# Minibinder substitutions against a DUF806 family protein

The target is a DUF806 family protein.

Target sequence: MATKAAELAMLLQDNVDKFEGLSANHIHAFMIPQDDTSTDVPILVINEVPMKSRSYANNTPLTELSRIQITYYCPPTYEGDIEGLARSVETFLLPEGYALYSDAGWAMTPDSQNITNTYKFNYIKDLLD

Starting binder: SEEFEESYSFFKELYEALKEKGNEKAAKIVERAMEILEEYDFDDELFVSYLLIHAARHPEFKEEYMEIAEMMKDRGFDAESLEDFLERN

Structure prediction before any mutation:
């Protein structure tokens, strides 16, 4: 079975036409590959967020809970609406079982001058059944 | 944990208030959410996440979710994300 980060990346890639300014080859699980050298469009990186150690201590009901994050790397030359892109992804993900709980806020990286933000989601599997 | 116990107590009181008003459907929604999330030592954010996802998948419960959000707000809980979702949908 694929990791949750890989599953989310594939979900977004498969639906990329719903998001203005995003291309499937700029959506990645875990890391940005060296061959992704985009300088004019956003890159998304999806990572898993650790849960408390007790999350898997008991025999669980059919519910699965996990936390996952999406980091946006937006080049300074990007002419689109990065806030609107992030909102469209958030809205798309909600009925898929991902609810936003954290928005770190946009900040500029000192080295590349990209603006970045990290959004964190709770995923609750039981609601997909 | 301290966060779990505070959140659990708040939502248990919410459940009981909904039962007292006779809103059995809304009370069941809250009760089910607490049952599902208890294993994960839930907090306010996780509880709201559950309600948002469930509301997005179950538009037939819109009125119940509006009552839940109103009561959360009346009791000092930030229900803005749930209210915003319900107003759009």
């Amino acid at each position: 079975m694929a990791t949750k980060a890989a599953e989310l990346a594939m979900l977004l890639q498969d639906n990329v036409d719903k998001f203005e300014g995003l291309s499937a080859n700029h959506i990645h699980a875990f890391m940005i590959p060296q061959d992704d050298t985009s300088t004019d469009v956003p890159i998304l990186v999806i990572n898993e967020v650790p849960m408390k150690s007790r999350s898997y201590a008991n025999n669980t009901p059919l519910t699965e809970l996990s936390r996952i994050q999406i980091t946006y790397y937006c080049p300074p030359t990007y002419e689109g609406d990065i806030e609107g892109l992030a909102r469209s992804v958030e809205t798309f993900l909600l009925p898929e079982g991902y609810a936003l709980y954290s928005d770190a806020g946009w900040a500029m990286t000192p080295d590349s001058q990209n603006i970045t933000n990290t959004y964190k989601f709770n995923y609750i599997k039981d609601l997909l059944d | 944990s301290e966060e779990f116990e505070e959140s659990y107590s708040f939502f248990k009181e919410l459940y009981e208030a909904l039962k007292e008003k006779g809103n059995e459907k809304a009370a069941k929604i809250v009760e089910r959410a607490m049952e599902i999330l208890e294993e994960y030592d839930f907090d306010d954010e996780l509880f709201v996440s559950y309600l948002l996802i469930h509301a997005a998948r179950h538009p037939e419960f819109k009125e119940e979710y509006m009552e839940i959000a109103e009561m959360m707000k009346d009791r000092g809980f930030d229900a803005e994300s749930l209210e915003d979702f319900l107003e759009r949908n």

All structures and binding outcomes here are computed predictions, not measurements.

Trial 1. Y50F+I53L is a predicted loss for binding against the starting design, which remains the parent. Binder Tyr50 lies against target Ile124 and Leu127, whereas Phe50 only grazes Ile124. Nearby in helix 3, Leu53 gains target Leu94 but gives up Leu127, and binder Arg57 loses its hydrogen bond to the target Pro95 backbone. Poorer coverage of this hydrophobic patch may explain the loss.

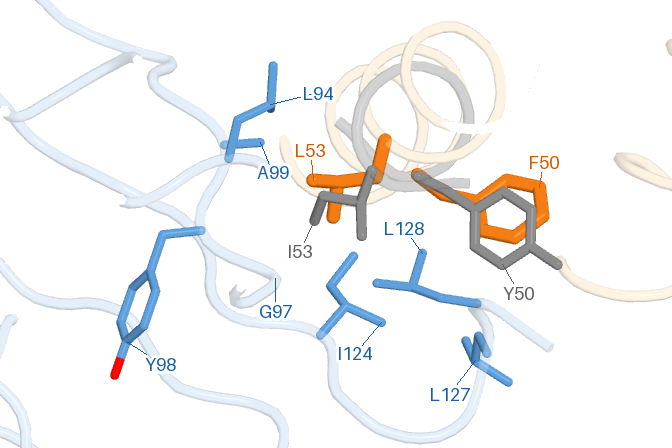
Y50F+I53L near target Leu94, Ile124 and Leu127, with old side chains gray, new ones orange and target residues blue. Dashes in these pictures mark polar contacts in a single prediction; only those that persist from model to model count as bonds in the text.

Trial 2. The H54R variant's predicted affinity rises above the parent's. In helix 3, His54 rests on target Leu127, while the longer, positively charged arginine forms a salt bridge with target Asp129, a plausible source of the gain. Binder Glu39 also picks up hydrogen bonds to target Leu62 and Thr63. This variant becomes the parent.

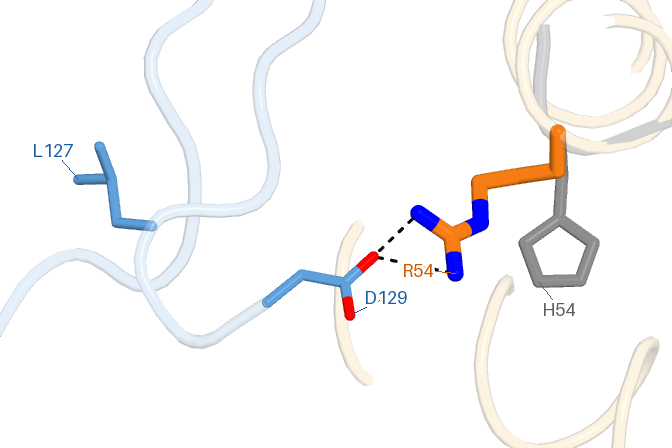
H54R with target Leu127 and Asp129.

Trial 3. The Y50F variant is expected to bind more weakly than the parent and is dropped. Tyr50 now touches target Ile124 and hydrogen-bonds to Asp126. Phenylalanine, lacking the hydroxyl, meets target Leu127 instead, and the binder repositions, breaking its Glu39 hydrogen bonds to target Leu62 and Thr63. The hydroxyl may help seat helix 3.

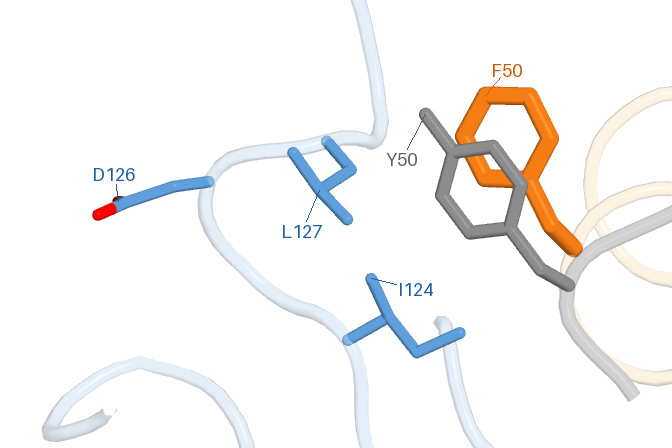
Y50F with target Ile124, Asp126 and Leu127.

Trial 4. I36D+R57N is predicted to be roughly binding-neutral, so the parent stays. In helix 2, Asp36 trades the isoleucine's contacts with target Thr63 and Asp126 for Leu127. In helix 3, Asn57 keeps the arginine's hydrogen bond to the target Pro95 backbone, suggesting that this bond needs a donor but no charge.

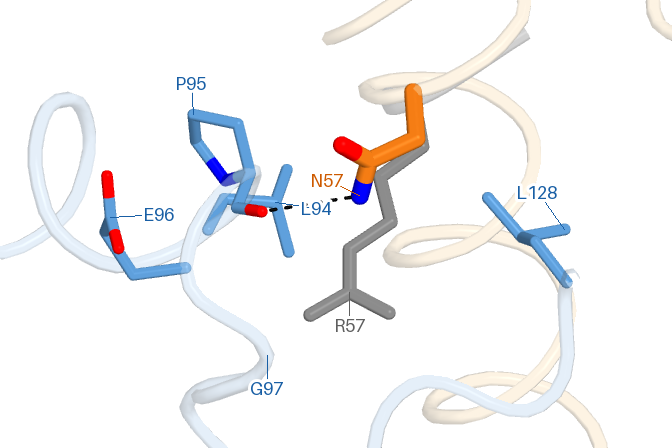
R57N with target Leu94, Pro95 and Glu96.

Trial 5. The E39A+L52E variant's modelled affinity sinks below the parent's, and it is set aside. Binder loop residue Glu39 forms a salt bridge with target Arg54 and hydrogen-bonds to Leu62 and Thr63, which alanine's methyl group cannot do. Glu52 keeps the leucine's contact with target Leu94 but puts a charge against a hydrophobic side chain. Either change could be costly.

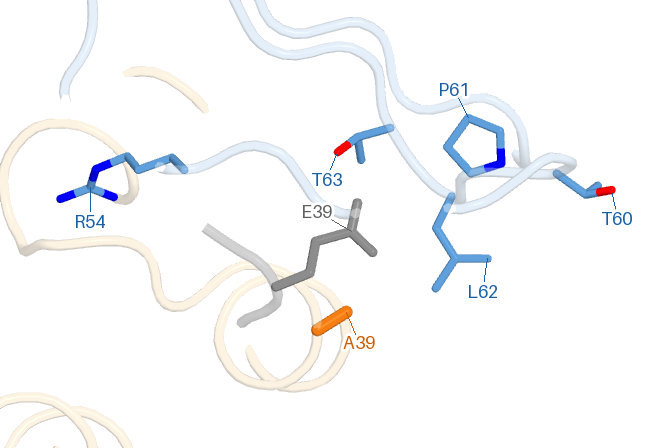
E39A with target Arg54, Leu62 and Thr63.

Trial 6. Y40Q+S49W is expected to bind far more weakly than the parent and is discarded. In the binder loop, Gln40 retains a hydrogen bond to target Thr63 but loses the tyrosine's contacts with Arg54 and Leu65. In helix 3, Trp49 spreads over target Ala99, Tyr101 and Asn122 without the serine's hydrogen bond to Asn122. Its bulk may also displace binder Glu45, which loses its salt bridge with target Arg67.

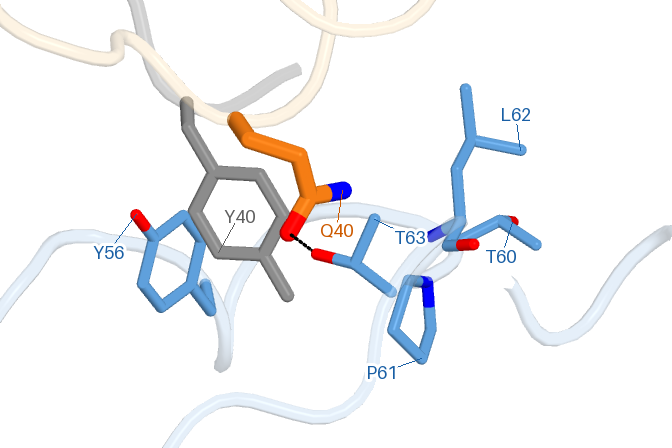
Y40Q near target Leu62 and Thr63, with the old binder laid onto the new pose.

Trial 7. R32N+S49T is a large predicted loss for binding and is not kept. In helix 2, Asn32 gives up the arginine's salt bridge with target Asp126. Thr49 leaves target Asn122 for Ile124, and the binder sits differently. Threonine still has a hydroxyl, so its extra methyl may fit poorly here, although the effect of R32N cannot be separated out.

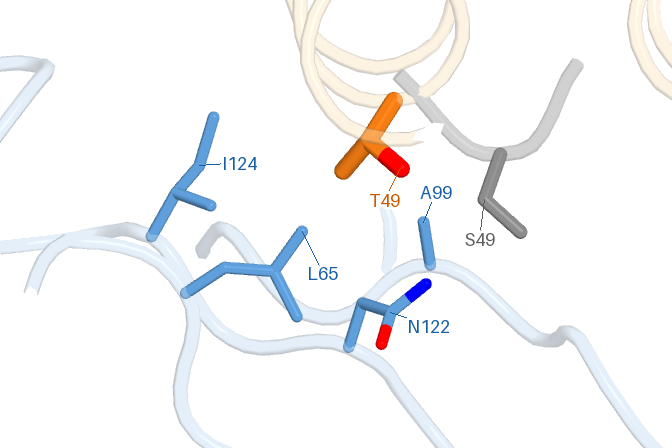
S49T with target Asn122 and Ile124.

Trial 8. The I36L+D44P variant's computed affinity climbs above the parent's. Leu36 keeps the isoleucine's contacts with target Thr63 and Asp126 and adds hydrophobic Leu62. Binder position 44 makes no lasting target contact as either residue, but proline may steady the start of helix 3. Either could help, and the gain comes even though binder Tyr50 loses its hydrogen bond to target Asp126. Both substitutions enter the parent.

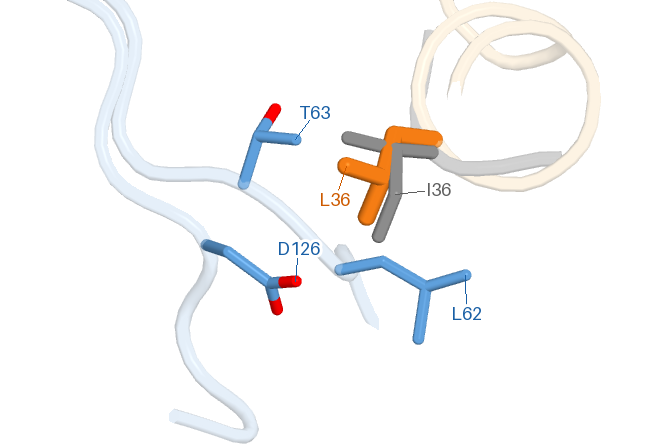
I36L with target Leu62, Thr63 and Asp126.

Trial 9. L36F+E45K is predicted to bind more weakly than the parent, which is retained. Binder Glu45, in helix 3, pairs with target Arg67 and leans on Tyr101. Lys45 does neither, plausibly because the arginine repels it. The larger Phe36 keeps target Thr63 but exchanges Leu62 and Asp126 for Ile124, and the salt bridges of binder Arg32 and Glu39 disappear.

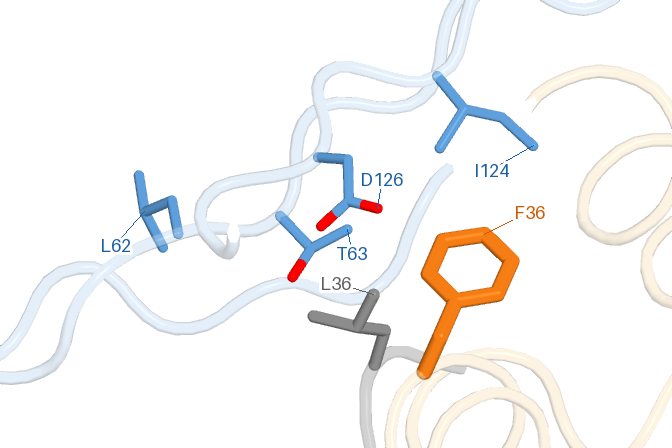
L36F with target Leu62, Thr63, Ile124 and Asp126.

Trial 10. D43H is a predicted loss for binding and is dropped. Binder loop residue Asp43 only brushes target Lys52, and histidine makes no persistent contact. A negative charge may suit the lysine's surroundings, but the contacts do not really explain the result.

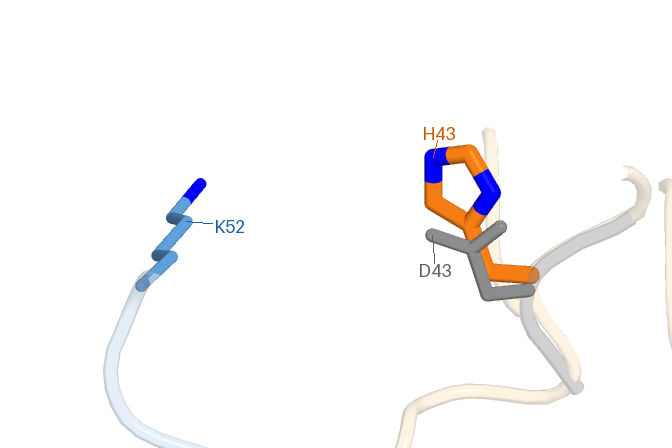
D43H with target Lys52.

Trial 11. The L36K+Y40N variant's predicted affinity falls far below the parent's, and it is discarded. Lys36 leaves target Leu62, Thr63 and Asp126 and just skims Leu128, while Asn40 loses the tyrosine's hold on target Arg54 and Leu65. The salt bridges of binder Arg32 and Glu39 go too. As in trial 6, an amide appears unable to replace the broad aromatic ring, though neither trial isolates it.

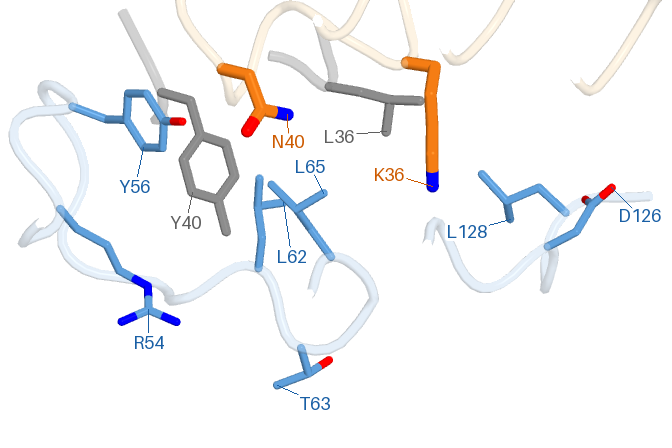
L36K+Y40N with target Arg54, Leu62, Thr63, Leu65 and Leu128.

Trial 12. L36N+E45D is expected to show weaker binding than the parent and is not carried forward. Asn36 replaces the leucine's packing with hydrogen bonds to target Thr63. Asp45 keeps the negative charge yet loses target Arg67 and Tyr101, suggesting that the shorter side chain cannot reach them.

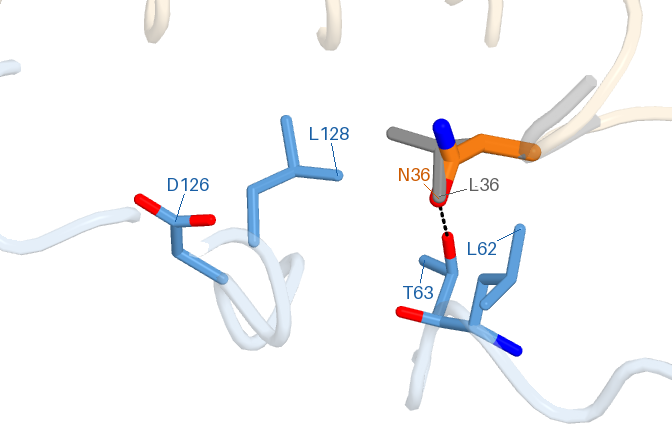
L36N with target Leu62, Thr63 and Asp126.

Trial 13. L36M+L46W is computed to be a loss for binding, leaving the parent unchanged. Met36 preserves the leucine's contacts. In helix 3, Trp46 keeps target Leu65 and Asn122 and extends to Met51, Ser66, Arg67 and Ile124, while binder Glu39 loses a hydrogen bond to target Thr63. Crowding is possible, but the broader contacts give no clear reason for the loss.

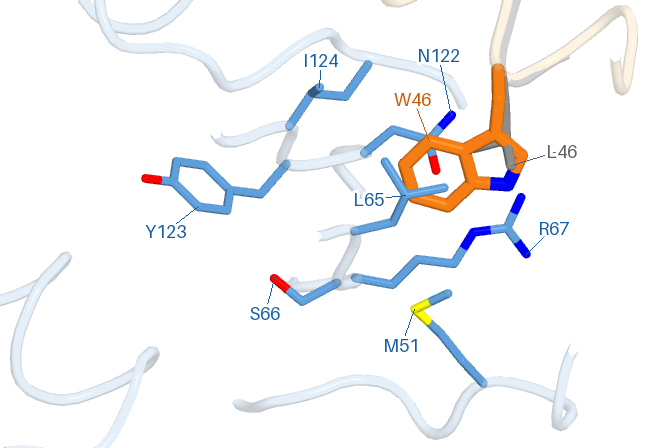
L46W with target Met51, Leu65, Arg67, Asn122 and Ile124.

Trial 14. The E45Y+I53L variant's modelled affinity drops far below the parent's, and it is set aside. Tyr45 stays against target Tyr101 but cannot form a salt bridge with Arg67, which pairs with binder Asp43 instead. Leu53 adds target Leu94 to the isoleucine's contacts, while binder Arg32 and Leu36 both lose target Asp126. Either substitution may contribute, since both positions also feature in earlier losses.

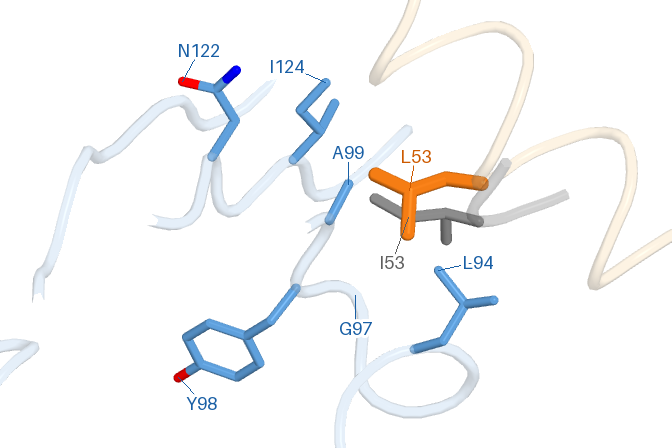
I53L with target Leu94, Gly97, Ala99 and Ile124.

Trial 15. S7N+A69L is expected to bind more strongly than the parent. Neither position, in helices 1 and 4 respectively, holds a target contact before or after, so any effect is presumably indirect, perhaps through the binder's own packing. Binder Phe4 now meets target Arg54, Arg32 moves from target Asp126 to Leu128, and Leu36 leaves target Leu62 and Thr63. This variant becomes the parent.

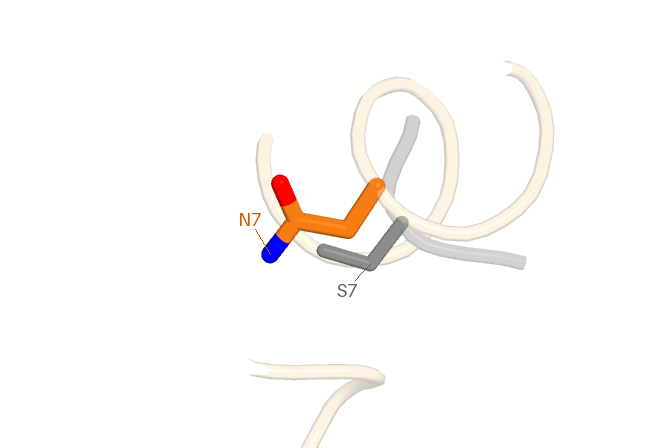
S7N, with no target residue close enough to be drawn.

Trial 16. F4Q+E35Y is about binding-neutral in the prediction, and the parent stands. In helix 1, Gln4 gives up the phenylalanine's contact with target Arg54. In helix 2, Tyr35 lies against target Leu62 and Leu128, where glutamate hardly reaches Leu128. The changes may offset each other, or both may matter little.

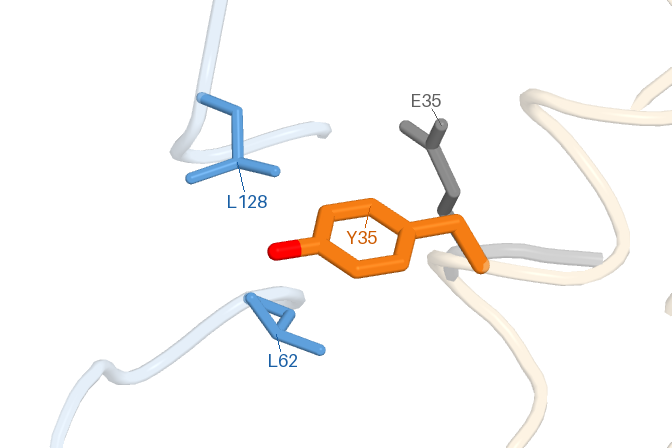
E35Y with target Leu62 and Leu128.

Trial 17. The R32I+L36K variant's predicted affinity sinks far below the parent's, and it is dropped. Ile32 cannot donate the arginine's hydrogen bond to the target Leu128 backbone, and Lys36 abandons the leucine's contacts with target Glu64 and Leu65. The binder changes position, probably because helix 2 has lost these anchors.

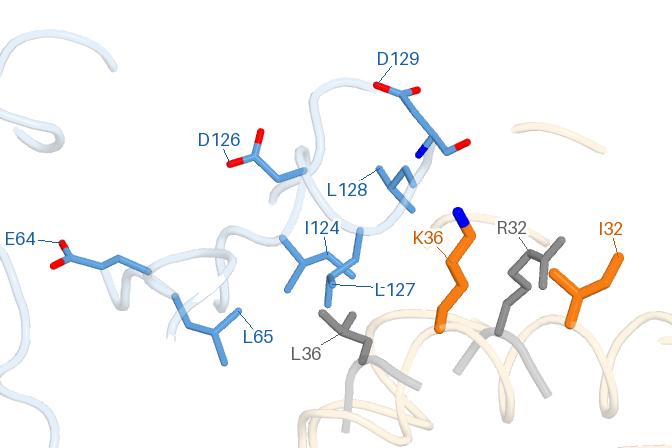
R32I+L36K with target Glu64, Leu65, Asp126 and Leu128.

The best design is the trial 15 variant, carrying S7N+I36L+D44P+H54R+A69L. It is predicted to bind far better than the starting design, with a confidently modelled interface.

Final binder: SEEFEENYSFFKELYEALKEKGNEKAAKIVERAMELLEEYDFDPELFVSYLLIRAARHPEFKEEYMEILEMMKDRGFDAESLEDFLERN

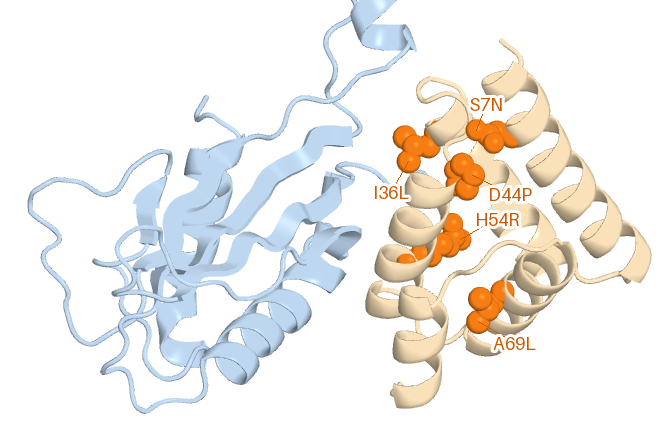
The final complex, with the target pale blue, the binder pale orange and side chains that differ from the start as orange spheres.

The predictions favor a binder whose helix 3 covers the target's hydrophobic surface, with Leu46 against target Met51 and Leu65, Tyr50 and Ile53 against target Ile124 and Leu127, and Ala56 at target Leu94, joined there by binder Phe85 from helix 5. Polar anchors surround this core: a long acidic side chain at binder position 45 for target Arg67, a small serine at 49 for target Asn122, and a hydrogen-bond donor at 57 for the target Pro95 backbone. Helix 2 and the following loop fare best with Arg32 toward the target's C-terminal tail, Leu36 and aromatic Tyr40 at target Leu65, and Glu39 beside target Arg54 and Ser55. Arginine is favored at binder position 54, although in the final model it is binder His58 that bonds to target Asp129.

The predictions disfavor Y50F and D43H, each tested alone. On the weaker evidence of paired substitutions, they also argue against lysine at binder position 36, amides at 40, tryptophan at 46, larger residues at 49, leucine at 53, and replacing Arg32, Glu39 or Glu45.